# Designing a minibinder against a class I cytochrome c

Our target is a class I cytochrome c: MKKFSGILFAACAFTFSAPMVQADGAAVFQTCVECHGANAEKAAMGKSQVIKGWSSSQVVDALTGYKAGTYGGPMKALMKVQVDKLDESSIQAVADYIAGL

Our starting binder has 80 residues: PSSLTRLVMSMTREKVVEVTRQFIAVIEDGIDQDPPRIRRGKEARLVALRRILRVADLVPVEALQAELARQMHAYPRLLQ

The two are predicted to dock like this:
């Protein structure tokens, strides 16, 4: 009877080294601060809902809705211009950032 | 330039017109119940915004963008 006691590991030590284009939620949010406030505390143009305290999923749903044209208040055309510049990962990143305020 | 100004400068003529119409409606909402100083300030904003619509096809889009950005910056200061 033969035993193979190999302690040789094929290192699966390579991680994917693909370049990560990772959205920076804080950086994305800087474009929102003028209207929404640095802590998301302001009603934009005096008319938007205050988004401080929103969950990440609430923010994702709202931004996705602006992009689709199916959500928004009286200034939705302006918000759509802003959100149209964001890809899905940027939407998620800014939503997570806002939720953590 | 501010992030609001950069956003407005990225807009097409058609989007400037659409946003201007929505902004007029925002300003007009409730204007009759405003104190006189606020109402007068709102009326000055409305004159400028309605002019954007009147000249929308007559001037370069850059002129429309600049005026819209100017009014969008002035409006929150009025409300303070």
């Amino acid at each position: 009877m033969k035993k193979f006691s190999g302690i040789l590991f094929a290192a699966c030590a390579f991680t994917f080294s693909a370049p990560m284009v990772q959205a920076d939620g804080a950086a994305v949010f800087q474009t929102c601060v003028e209207c929404h406030g640095a802590n998301a505390e302001k009603a934009a143009m005096g008319k938007s809902q205050v988004i401080k305290g929103w969950s990440s999923s609430q923010v994702v749903d709202a931004l996705t809705g602006y992009k689709a044209g199916t959500y928004g208040g009286p200034m939705k055309a302006l918000m759509k211009v802003q959100v149209d510049k964001l890809d899905e990962s940027s939407i998620q990143a800014v939503a997570d950032y806002i939720a953590g305020l | 330039p501010s992030s609001l100004t950069r956003l407005v400068m990225s807009m097409t003529r058609e989007k400037v017109v659409e946003v201007t119409r929505q902004f007029i409606a925002v300003i007009e909402d409730g204007i009759d119940q405003d104190p006189p100083r606020i109402r007068r300030g709102k009326e000055a904003r409305l004159v400028a915004l309605r002019r954007i619509l009147r000249v929308a096809d007559l001037v370069p889009v850059e002129a429309l963008q600049a005026e819209l950005a100017r009014q969008m910056h002035a409006y929150p200061r009025l409300l303070q």

The site combines helices and loops. The target offers nonpolar surface at Met45, Pro74, Met75, Ala77, Leu78 and Val81, along with charges at Glu34, Lys47 and Lys85. Every structure here is modelled, and every verdict on binding is computed from those models, not measured.

Each candidate alters the parent sequence, meaning the best binder so far.

## The binder's second helix

We begin with Gln22 to Glu. The glutamine rests against the target's Pro74 and Ala77 and hydrogen-bonds to the backbone of Lys76 and Ala77. The modelled interface improves, and Glu22 enters the parent sequence. Glutamate keeps those bonds while lying against Met75 and Ala77. Its negative charge probably suits the backbone NH groups exposed where a target helix begins.

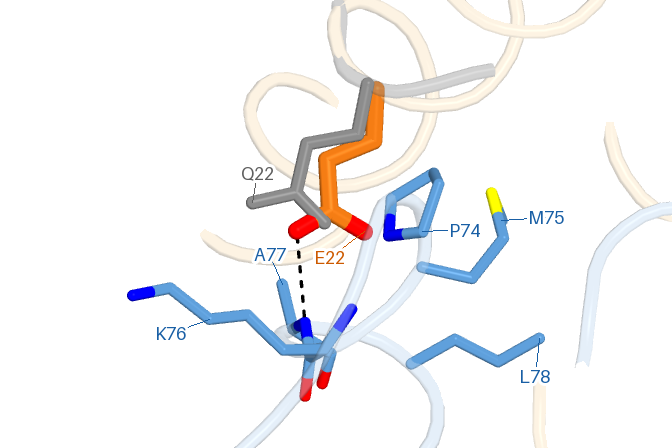
Gln22 to Glu, with the old side chain gray, the new one orange and target residues Pro74 through Leu78 blue. Throughout, dashed lines are the polar contacts of just the one model drawn; the text follows the consensus of the predictions, so the two can differ.

Next comes Glu22 to Tyr, which puts an aromatic ring in place of the carboxylate bonded to the target's Lys76 and Ala77 backbone. This is predicted to be strongly deleterious, so Glu22 stays. No reliable bound arrangement emerges, and we can only infer that the ring fits poorly against that backbone.

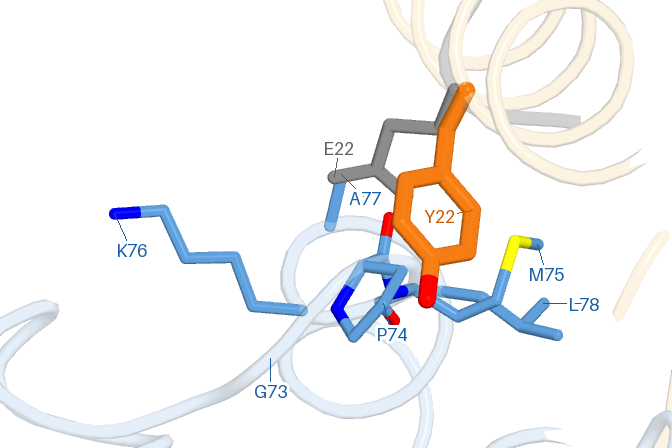
Glu22 to Tyr, laid onto the parent's pose beside target residues Gly73 through Leu78.

What about Lys15 to His, where the lysine leans on the target's Val81? The prediction is neutral, and we keep lysine. Histidine reaches Val81 too, suggesting that this contact needs no particular shape.

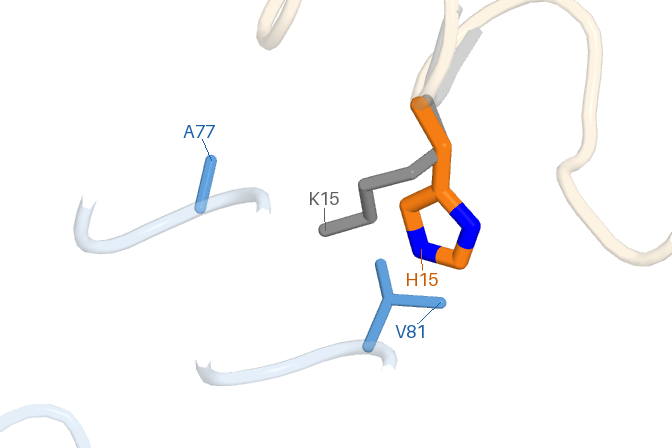
Lys15 to His, near the target's Ala77 and Val81.

Val26 to Met changes a residue nestled against the target's Lys47, Pro74 and Met75. Here the modelled interface improves, and Met26 is carried forward. Methionine retains those neighbours and adds Met45, so its longer, flexible chain seems to span the two target loops more fully.

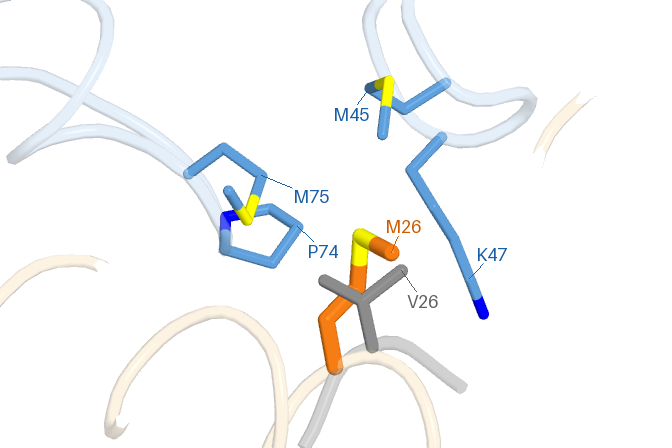
Val26 to Met, among the target's Met45, Lys47, Pro74 and Met75.

Now take Val19 to Ala. The valine sits against the target's Ala77 and Leu78. The modelled interface deteriorates sharply, and valine remains. Alanine only grazes Met75 and Ala77, while the binder's Glu22 loses contact with the target's Pro74 and Lys76, along with a bond it makes in this parent to the Leu78 backbone. Valine probably both covers nonpolar surface and helps seat the glutamate.

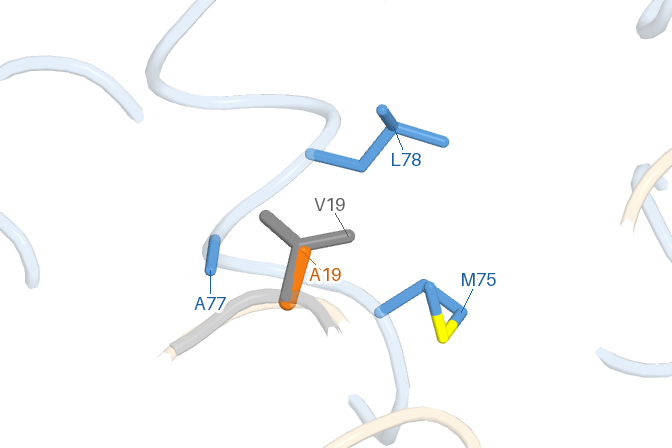
Val19 to Ala, facing the target's Met75, Ala77 and Leu78.

Phe23 to Trp enlarges a ring that touches the target's Met75. The substitution is predicted to be highly deleterious and is dropped. Tryptophan reaches both Met45 and Met75, but the binder's His73 loses its hydrogen bond to the target's Glu34. The extra bulk may shift the binder enough to disturb contacts elsewhere.

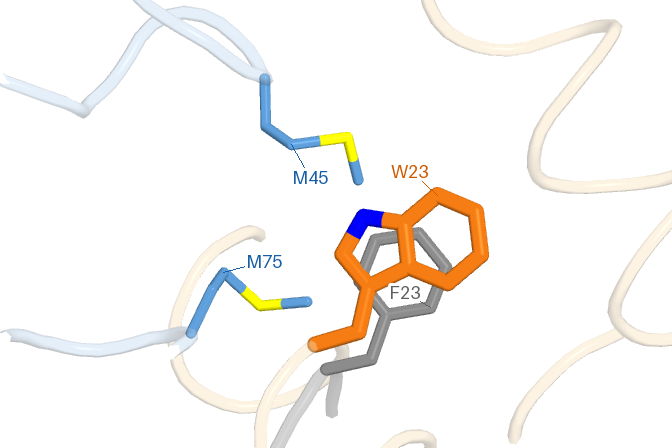
Phe23 to Trp, beside the target's Met45 and Met75.

## The fourth helix and the target's Met45 and Leu78

This candidate pairs Glu22 to Gln with Met72 to Leu. In the parent, Glu22 bonds along the target backbone from Met75 to Leu78, and Met72 touches the target's Leu78. The modelled interface deteriorates, so neither is kept. Leucine still meets Leu78, while glutamine bonds only to Lys76 and Ala77. The reduced bonding could matter, but this pair cannot tell us which substitution is responsible.

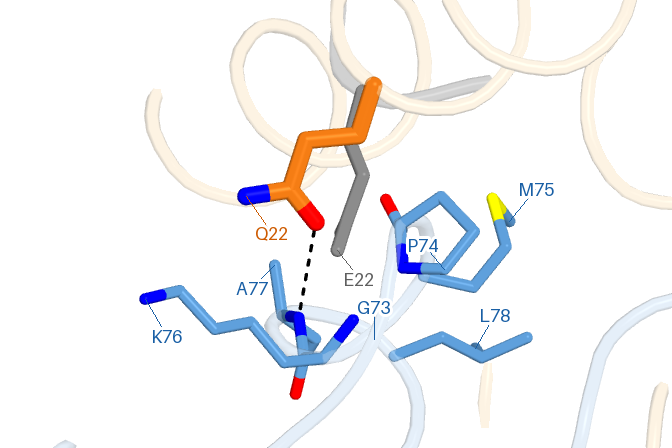
Glu22 to Gln, alongside target residues Gly73 through Leu78.

Ala48 to Ser arrives with Pro76 to Met. The alanine, in the third helix, has no consistent target contact, and the proline just brushes the target's Met45. Together they are predicted to be beneficial, and both join the parent sequence. Ser48 also lacks a steady contact, whereas the binder's Met76 and Leu79 now settle against Met45. Better coverage of that methionine is a plausible reason, although neither substitution is tested alone.

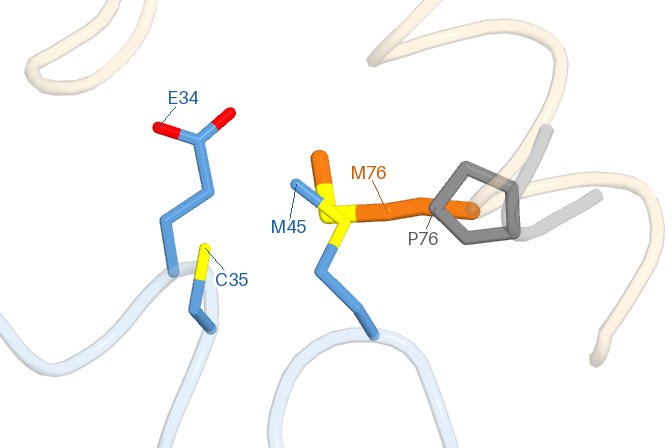
Pro76 to Met, with the target's Glu34, Cys35 and Met45.

Consider Leu7 to Ile together with Leu79 to Tyr. Leu7, in the first helix, fits against the target's Leu78, Val81, Gln82 and Lys85, and Leu79 meets the target's Met45. The pair is predicted to be deleterious, and both leucines stay. Isoleucine retains only Val81 and Gln82, and tyrosine hardly reaches Met45. The binder's Leu4 gains contact with the target's Leu78, but its Lys42 approaches the target's similarly charged Lys47. Looser packing at either position, or that repulsion, could explain the loss.

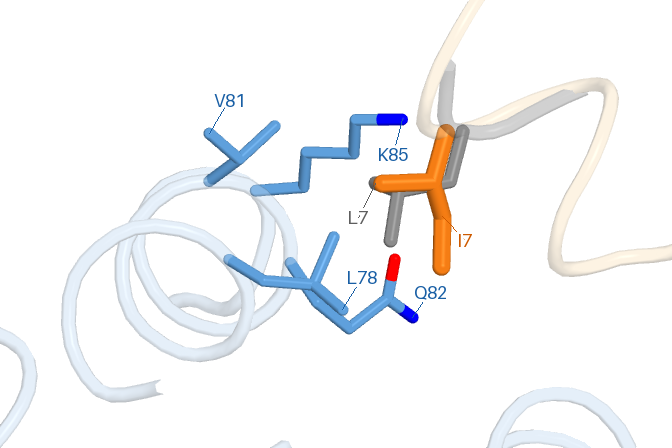
Leu7 to Ile, against the target's Leu78, Val81, Gln82 and Lys85.

## Around the target's Ala77 and Glu34

Glu18 to Thr shortens a side chain lying on the target's Ala77. The modelled interface holds about level, and the parent stands. Threonine scarcely touches Ala77, and the binder's Lys15 leaves the target's Val81, so neither contact appears to contribute much.

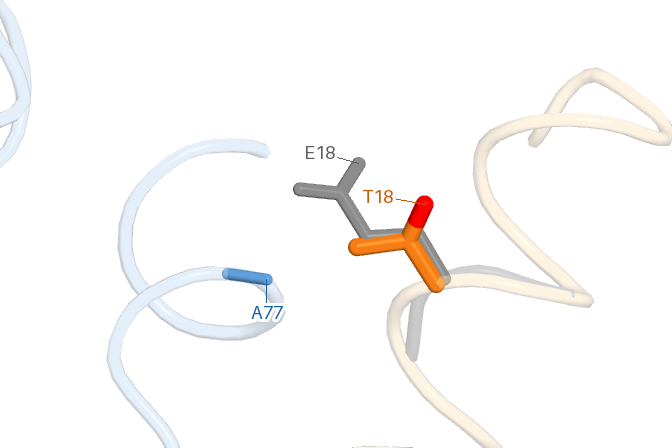
Glu18 to Thr, next to the target's Ala77.

With Leu4 to His, we alter a residue that has a backbone hydrogen bond with the target's Glu34. The modelled interface deteriorates, leaving Leu4 in place. Histidine keeps that bond and adds packing and hydrogen bonding to Glu34, and the binder's Phe23 gains the target's Met45. However, the binder's Ser2 loses its bond to Glu34, and its Met72 leaves Met45. The new contacts may be worth less than those they displace.

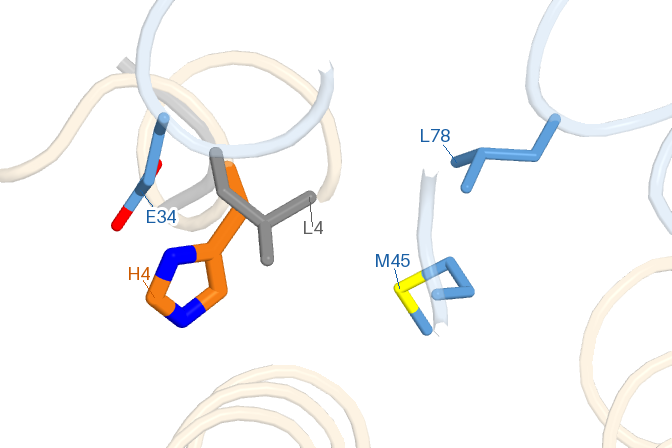
Leu4 to His, with the target's Glu34, Met45 and Leu78.

Now we combine Glu22 to Tyr with His73 to Asp. The glutamate bonds to the target backbone from Lys76 to Leu78, and the histidine to the target's Glu34. The prediction is strongly deleterious, and both are discarded. Tyrosine lies on Lys76 and Ala77 without those backbone bonds, and aspartate brings a negative charge near Glu34. Both changes plausibly hurt, despite a new contact between the binder's Leu4 and the target's Leu78.

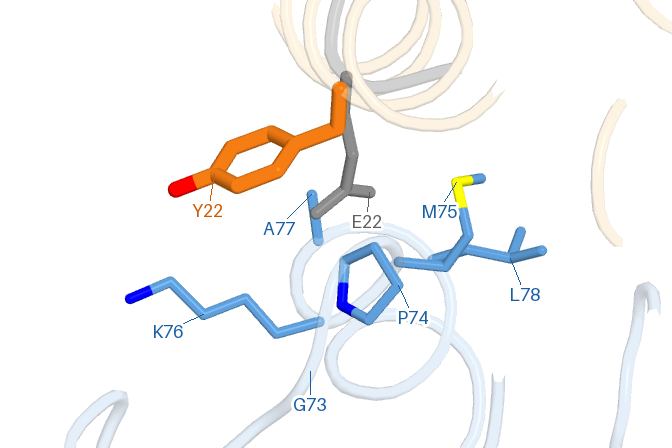
Glu22 to Tyr, beside target residues Gly73 through Leu78.

Another candidate couples Leu4 to Tyr with Glu22 to Met, at positions bonded respectively to the target's Glu34 and its Lys76 to Leu78 backbone. The modelled interface deteriorates severely, so the parent is retained. There is no trustworthy pose to inspect. Methionine cannot reproduce the carboxylate's hydrogen bonds, but the tyrosine may also contribute.

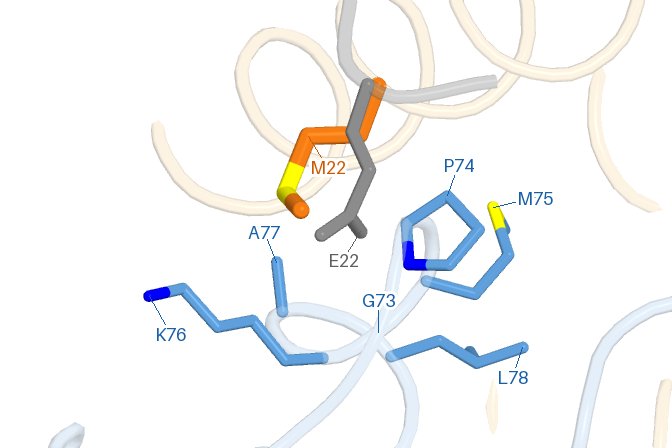
Glu22 to Met, near target residues Gly73 through Leu78.

## The target's Val81, Lys47 and nearby backbone

Met11 to Trp comes with Met26 to Trp. Met11 touches the target's Val81, while Met26 lies among the target's Met45, Lys47, Pro74 and Met75. This combination is predicted to be severely deleterious, and both methionines remain. The binder cannot be placed with confidence; crowding by either ring is a reasonable guess.

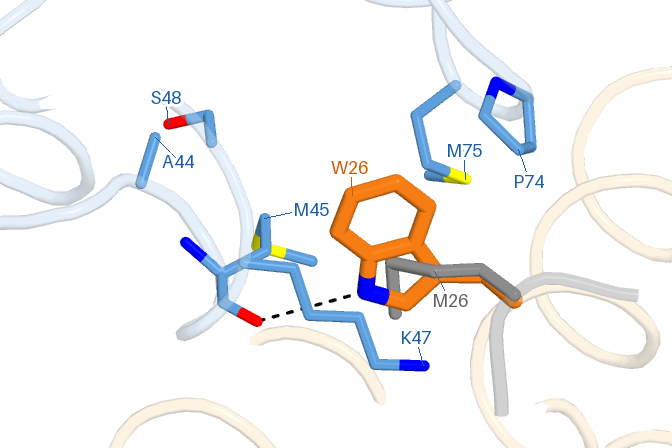
Met26 to Trp, with target residues including Met45, Lys47, Pro74 and Met75.

Next, Lys15 to Leu accompanies Asp29 to Glu. The lysine touches the target's Val81, and the aspartate holds the target's Lys47 through a salt bridge and a backbone hydrogen bond. The pair is predicted to be neutral and is not adopted. Leucine preserves the Val81 contact, while glutamate only skims Lys47. Perhaps the salt bridge adds little, or perhaps leucine offsets its loss.

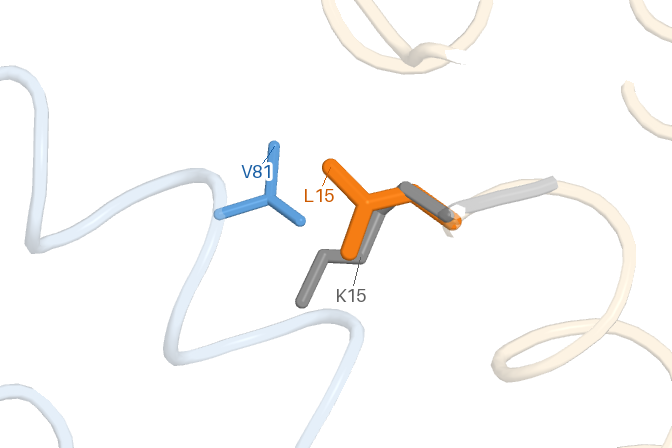
Lys15 to Leu, beside the target's Val81.

Lys15 to Arg offers a different positive side chain at the same contact with the target's Val81. The modelled interface is essentially unchanged, so lysine stays. Arginine also rests on Val81, as histidine and leucine do, which points to a tolerant position.

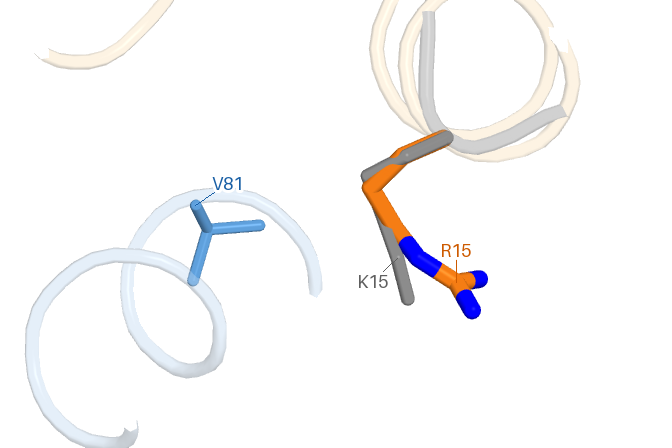
Lys15 to Arg, beside the target's Val81.

What happens with Glu22 to Gln alone? The glutamate lies along the target's Pro74 to Ala77 and bonds to the backbone of Lys76, Ala77 and Leu78. The substitution is predicted to be neutral, and Glu22 is retained. Glutamine keeps the Lys76 and Ala77 bonds but packs only against Ala77. Meanwhile, the binder's Phe23 gains the target's Met45, and its Asp29 releases the target's Lys47.

Glutamate's earlier advantage thus seems to depend on the surrounding sequence, in a way the contacts do not explain. This also casts suspicion on Met72 to Leu in the earlier pair, although that candidate has a different parent.

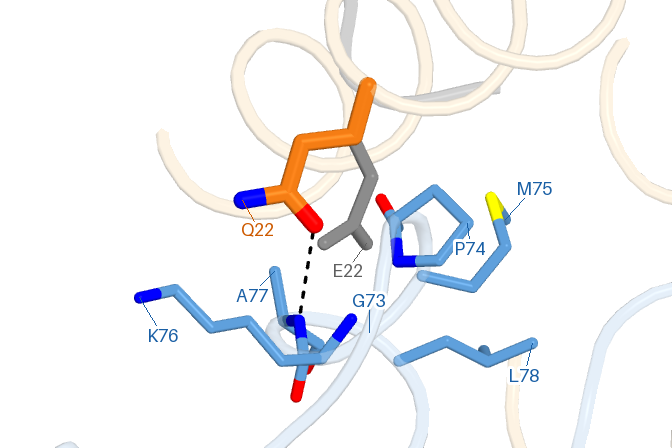
Glu22 to Gln, facing target residues Gly73 through Leu78.

## The whole interface

The best design carries Gln22 to Glu, Val26 to Met, Ala48 to Ser and Pro76 to Met. Its modelled interface improves greatly on the start and is predicted with confidence.

Here is its sequence: PSSLTRLVMSMTREKVVEVTREFIAMIEDGIDQDPPRIRRGKEARLVSLRRILRVADLVPVEALQAELARQMHAYMRLLQ

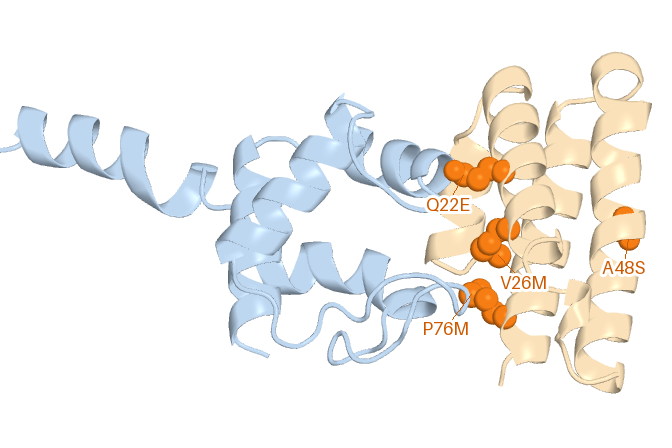
The final complex, with the target pale blue, the binder pale orange and side chains that differ from the start as orange spheres.

So what does this target want? The predictions favor a hydrogen-bond acceptor at binder position 22, facing the target backbone from Lys76 to Leu78: glutamate, with glutamine comparable in the final sequence. Around it they favor well-fitted nonpolar side chains, with Val19 on the target's Ala77 and Leu78, Phe23 on its Met75, and Met26 spanning its loops. Paired substitutions give more tentative support to the binder's Leu7 by the target's Val81, Met72, Met76 and Leu79 around the target's Met45, and His73 at the target's Glu34.

Binder positions 15 and 18 look forgiving. The predictions argue against alanine at 19, tyrosine at 22, tryptophan at 23 and histidine at 4. Less certainly, they also disfavor tryptophan at 11 or 26 and a negative charge beside the target's Glu34.